# Substitutions in a minibinder against ribosomal protein L29

The target is 50S ribosomal protein L29 from a viral metagenome, possibly a single domain of it.

Target sequence: MTTNNAEDIIKLSKADKLKILKELIDQTRASIHTGLLKERFWRRKAISDGRPAEMMLAQQGADIKKQVEWLGFLEEIAKEPEGKE

Starting binder sequence: SYKALAETYEEISEQLKNHPKIEQLRAKNTAIDVIEMLEIQKEKGTLTKEDLEGIKKIFEIALKTLEGKDEKLVKEVEKNLKIVEEMIKEKENN

Computed backbone of the complex, before any changes:
Amino acid sequence: MTTNNAEDIIKLSKADKLKILKELIDQTRASIHTGLLKERFWRRKAISDGRPAEMMLAQQGADIKKQVEWLGFLEEIAKEPEGKE
Amino acid sequence: SYKALAETYEEISEQLKNHPKIEQLRAKNTAIDVIEMLEIQKEKGTLTKEDLEGIKKIFEIALKTLEGKDEKLVKEVEKNLKIVEEMIKEKENN
């Protein structure tokens, strides 16, 4: 059940929205760096141990892909000069 | 298998084209890890031709990313790529 309260809760100044967007971009970049370290861990295990670690490596690759896609979306939104909120 | 590793590496490397610093860091990490493990695995004799083709593909993609950015690592990758190519030829000639 939706009400008008969702609009009231989400109302933020334009400056606050830009600040939040910048923070999300920074957090996403940090998550990608963490994912790259995890990828090194699983790559080394997959080379030495084979199949179970290969599955973990593939999952880590998928997670990195999701984060890169999310980053691309955030960066696209950050380029919108028309004030879409 | 190195075939699976090469496929994942290539796919994600393509997604990182718009983020070159991240792409470069990933390429450095991957090249270093694969060079180290190649040294270990060639002594074991467990690398198949398919594995070696996967390693070759990883090195070729990494060279494209790292060219002009890390010349010492580029030279080391090129050296190991030659070794991999010789190992592939040995398996074809058995």

All structures and binding outcomes below are computed predictions rather than experimental measurements.

## Trial 1: Y2->H / D33->P

With Y2->H / D33->P, predicted binding is greatly reduced relative to the template, the best design so far and here the starting binder. In the template, Y2 on helix 1 rests against target I47, and D33 on helix 2 forms salt bridges with target R40, R43 and R44. The variant has no reliable docked arrangement. Proline removes the charge and may distort the helix, although Y2->H could also contribute.

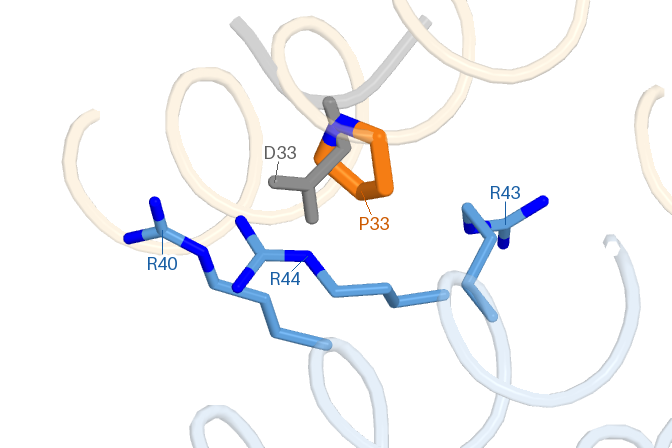
D33->P beside target R40, R43 and R44, with the old side chain gray, the new one orange and target residues blue. Only one of the repeated predictions is pictured each time, with dashes for its possible hydrogen bonds; the text goes by what most predictions agree on, which may be fewer bonds.

## Trial 2: D33->E / V34->E

D33->E / V34->E comes out behind in the prediction. Binder E33 keeps the salt bridges to target R40 and R44, while the one to R43 passes to binder E34, where valine only grazed that arginine. Binder T30 loses its hydrogen bond to R43. The geometry of these pairings may matter more than added negative charge.

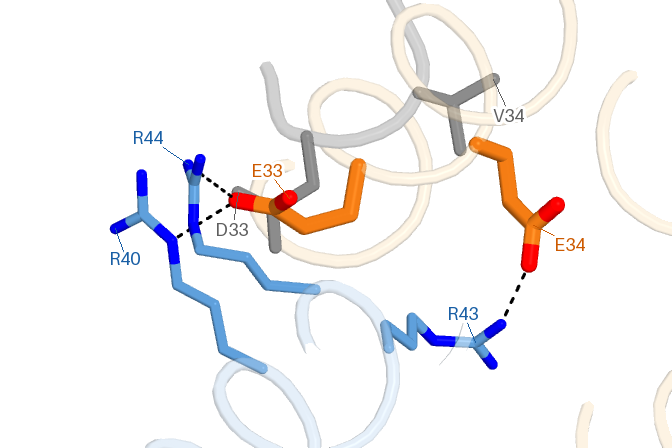
D33->E / V34->E with target R40, R43 and R44.

## Trial 3: S1->N / R26->E

Predicted binding is sharply reduced by S1->N / R26->E, and the variant cannot be placed on the target with confidence. Binder S1 hydrogen-bonds to target E54 through the backbone, which asparagine could in principle also do. Binder R26 lies against target L36 and pairs with E39, so reversing its charge is the likelier cause.

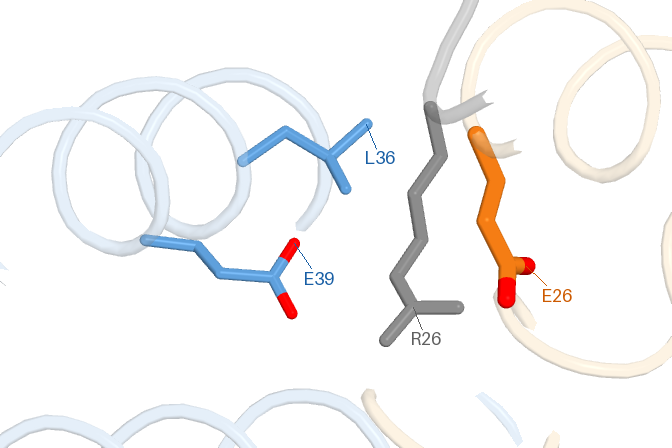
R26->E near target L36 and E39, with the variant overlaid on the template's pose.

## Trial 4: L5->F / D33->N

The L5->F / D33->N variant falls far behind in the prediction, with no dependable binding mode. Binder L5 sits against target I47 and L57, where a ring may fit poorly. Asparagine resembles D33 in shape but lacks the charge that pairs with the target's arginines. Either change could be responsible.

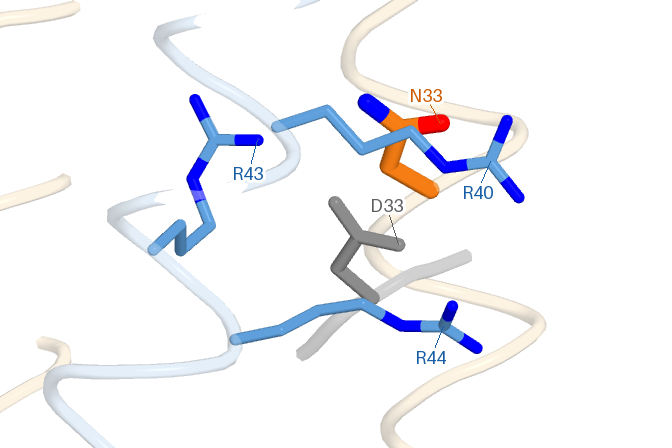
D33->N with target R40, R43 and R44.

## Trial 5: K21->E

K21->E improves predicted binding and enters the template. Neither side chain at this helix 2 position makes a persistent target contact in this comparison, so contacts do not explain the gain. A more negative binder may suit the arginine-rich site.

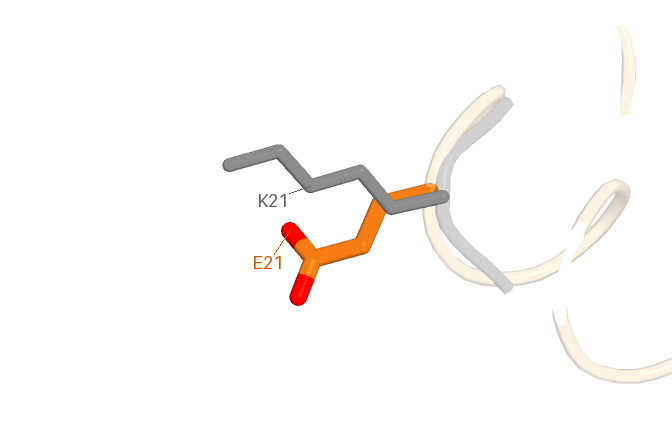
K21->E, with no target residue near enough to be drawn.

## Trial 6: L16->I / I22->K

With L16->I / I22->K, predicted binding is strongly reduced. Isoleucine at binder position 16 still touches target V68, as leucine did. Lysine at 22 keeps the contact with target I32 and adds H33, but brings a positive charge close to target R29. That repulsion is a plausible cause, though a poorer fit of the isoleucine cannot be excluded.

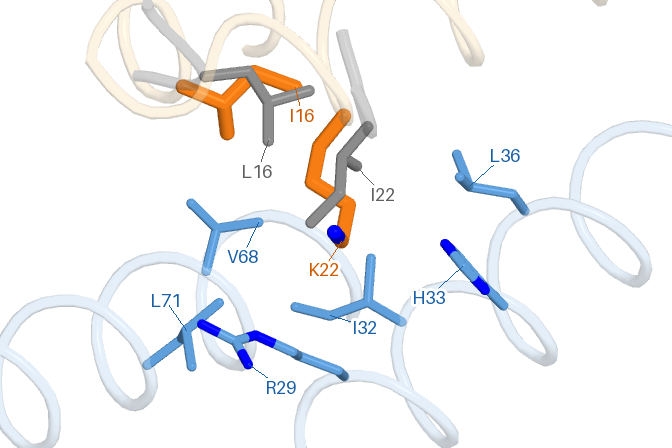
L16->I / I22->K with target R29, I32, H33, L36, V68 and L71.

## Trial 7: I32->V

I32->V leaves predicted binding essentially unchanged, and the template keeps isoleucine. Binder I32 only brushes target R40 and R44, and valine still brushes R40. A slightly smaller branched side chain appears sufficient at this marginal contact.

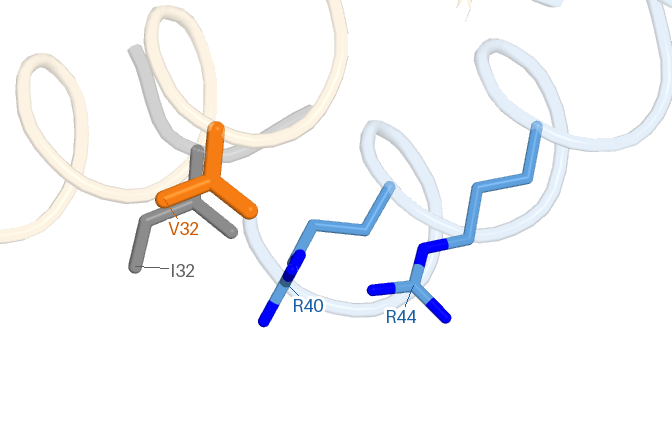
I32->V near target R40 and R44.

## Trial 8: N29->D / D33->N

N29->D / D33->N comes out far behind in the prediction. Binder N29 lay against target R40, and aspartate there now forms salt bridges with R40 and R43. Binder N33, however, offers only a hydrogen bond to R43 in place of the ionic network of D33, which also reached R44. Moving the charge one helical turn apparently cannot replace it at position 33.

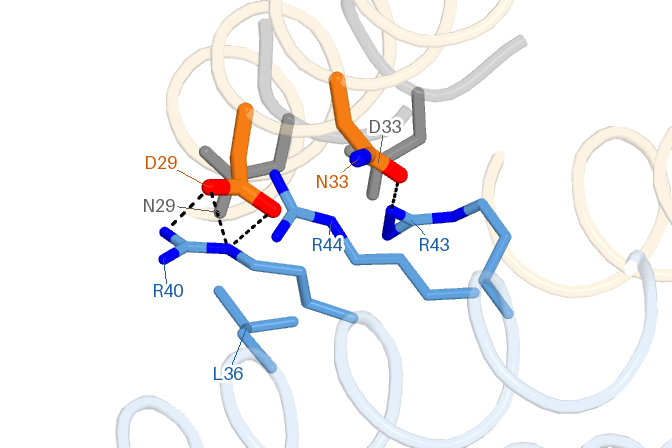
N29->D / D33->N with target L36, R40, R43 and R44.

## Trial 9: T8->Q

Predicted binding is improved by T8->Q, which is carried forward. Threonine on binder helix 1 scarcely reaches target G61. Glutamine lies against that residue and hydrogen-bonds to the backbone of target A58. A longer side chain probably suits this patch, where small target residues leave the backbone accessible.

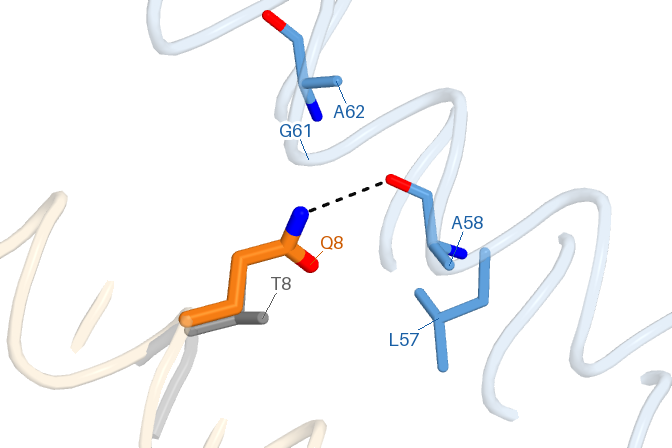
T8->Q with target L57, A58, G61 and A62.

## Trial 10: I32->A

I32->A reduces predicted binding. Alanine gives up the light contacts of binder I32 with target R40 and R44, and neighbouring binder D33 no longer packs against R44. Since valine is tolerated, some bulk here may help support the arginine-binding region.

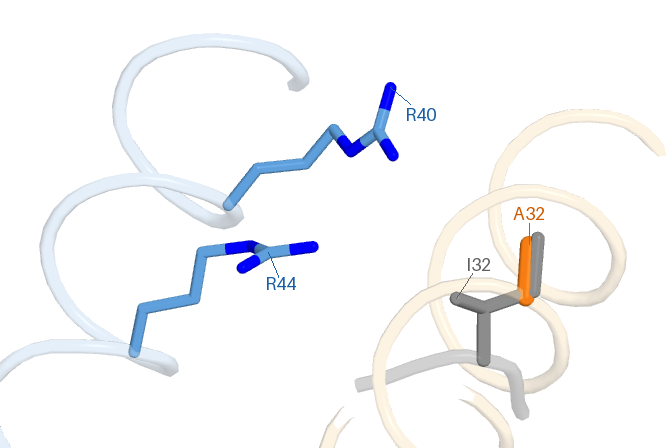
I32->A near target R40 and R44.

## Trial 11: L25->F

With L25->F, predicted binding is about the same, and the template stands. The ring on helix 2 keeps leucine's contact with target L36 and adds H33. Elsewhere, binder N29 gains a hydrogen bond to target R40, while binder D33 loses packing against R43. These changes may offset one another.

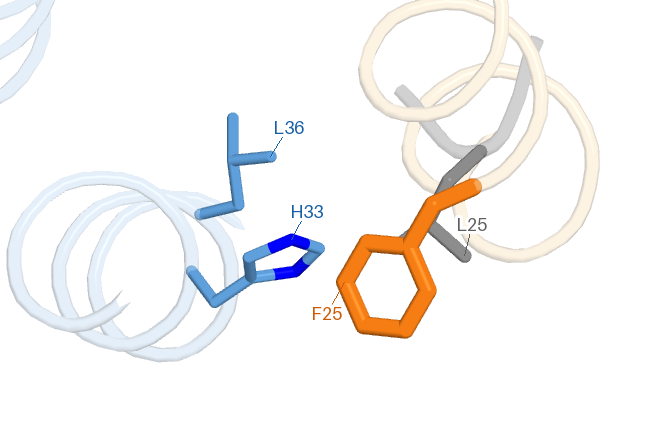
L25->F with target H33 and L36.

## Trial 12: T30->L / L38->F

T30->L / L38->F comes out ahead in the prediction, and both substitutions join the template. Binder L30 gives up threonine's hydrogen bond to target R43 but still packs against it, plausibly along the arginine's aliphatic stretch. Binder position 38 has no lasting target contact before or after. On helix 1, Y2 and L5 gain contacts with target I47, while Q8 loses its hydrogen bond to A58. The gain cannot be assigned to either substitution alone.

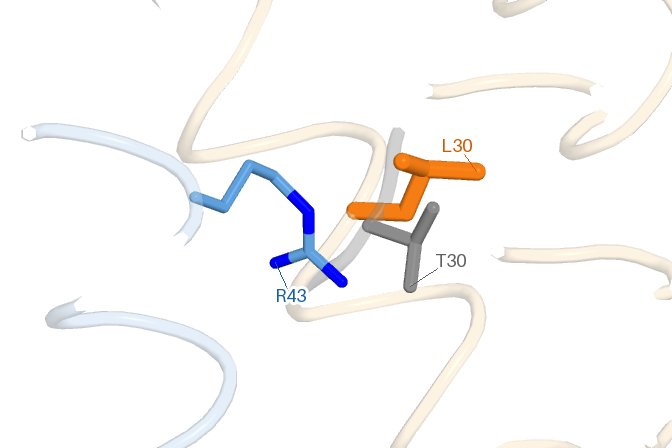
T30->L against target R43.

## Trial 13: L25->V

Predicted binding is effectively unchanged by L25->V, so leucine stays. Valine preserves the contact with target L36. Together with phenylalanine, this suggests that binder position 25 accepts hydrophobic side chains of varied size.

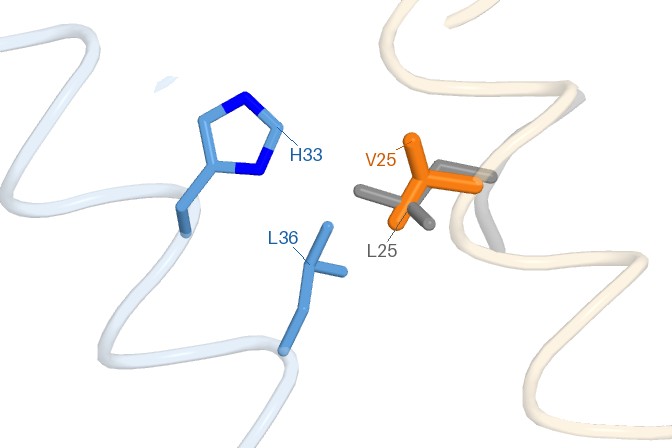
L25->V near target H33 and L36.

## Trial 14: L16->Q

L16->Q falls behind in the prediction. Glutamine still touches target V68, but sets a polar amide against a nonpolar side chain. Binder I12 also shifts from target I64 and K65 to G61. Leucine probably fits this patch better and helps keep helix 1 seated.

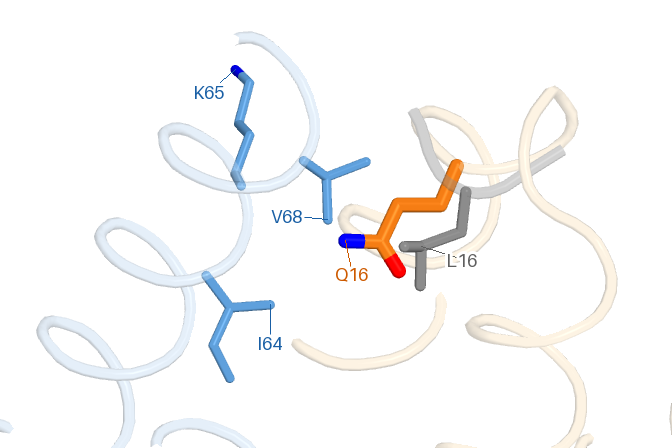
L16->Q with target I64, K65 and V68.

## Trial 15: Q8->K / M37->F

Q8->K / M37->F makes little difference to predicted binding and is not adopted. Binder K8 keeps glutamine's contact with target A58 but loses L57. Binder F37 touches target I47, as methionine did, and adds R44. Both substitutions may be neutral, or their effects may cancel.

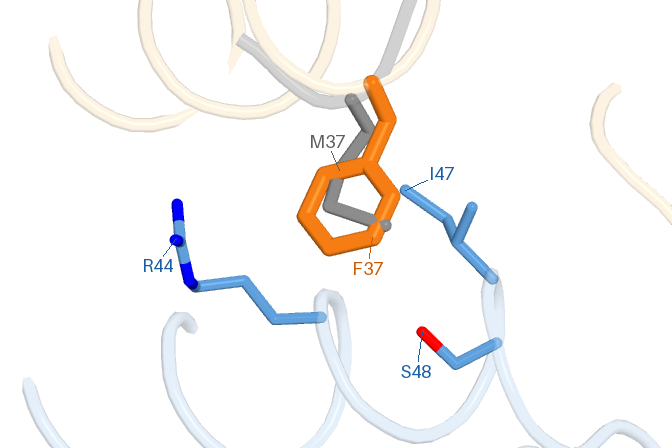
M37->F with target R44, I47 and S48.

## Trial 16: Q41->F

Q41->F greatly reduces predicted binding. Binder Q41 makes only glancing contact with target I47, whereas phenylalanine packs against it. Binder Y2 and L5 both lose I47, and Q8 loses target L57. The ring seems to displace the start of helix 1, costing more than it adds.

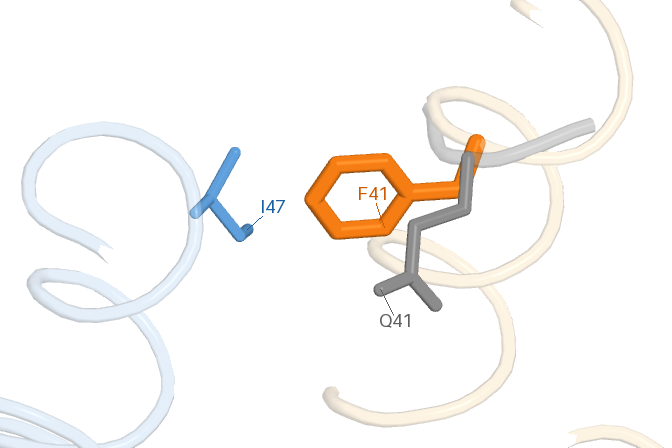
Q41->F beside target I47, with the template overlaid on the variant's pose.

## The resulting design

The best design carries T8->Q / K21->E / T30->L / L38->F. Its predicted binding is greatly improved over the starting binder, and its interface is modelled with confidence. In this model, binder E21 forms a salt bridge with target R29, a possible explanation for its earlier benefit.

Final binder sequence: SYKALAEQYEEISEQLKNHPEIEQLRAKNLAIDVIEMFEIQKEKGTLTKEDLEGIKKIFEIALKTLEGKDEKLVKEVEKNLKIVEEMIKEKENN

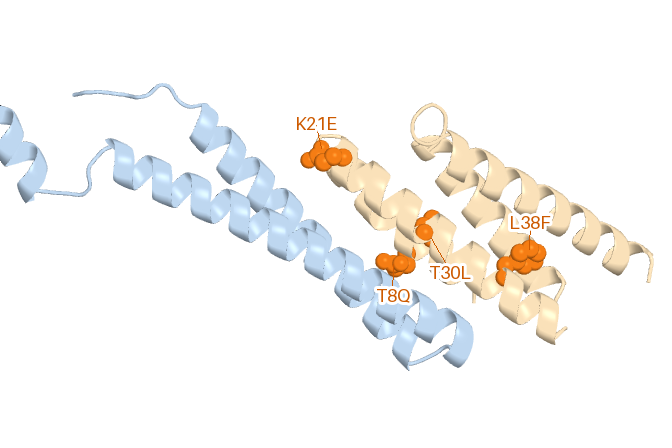
The whole final complex, with the target pale blue, the binder pale orange and side chains that differ from the start as orange spheres.

## What the predictions favor

On binder helix 2, the predictions favor complementary charges: D33 facing target R40, R43 and R44, E36 facing R44, R26 facing E39, and E21 near R29. Every variant that replaces D33 falls behind, although each also carries a second substitution.

Nonpolar contacts surround these charges. Binder Y2, L5 and M37 cover target I47, while binder L16 meets target V68 and binder I22 meets target I32. Glutamine is favored over threonine at binder position 8, opposite target L57 and A58. Position 25 accepts valine, leucine or phenylalanine, and position 32 accepts isoleucine or valine. L30 and F38 are supported only as a pair.

The predictions argue against alanine at binder position 32, glutamine at 16 and phenylalanine at 41. Less directly, they disfavor a positive charge at 22, a negative charge at 26 and loss of the aspartate at 33.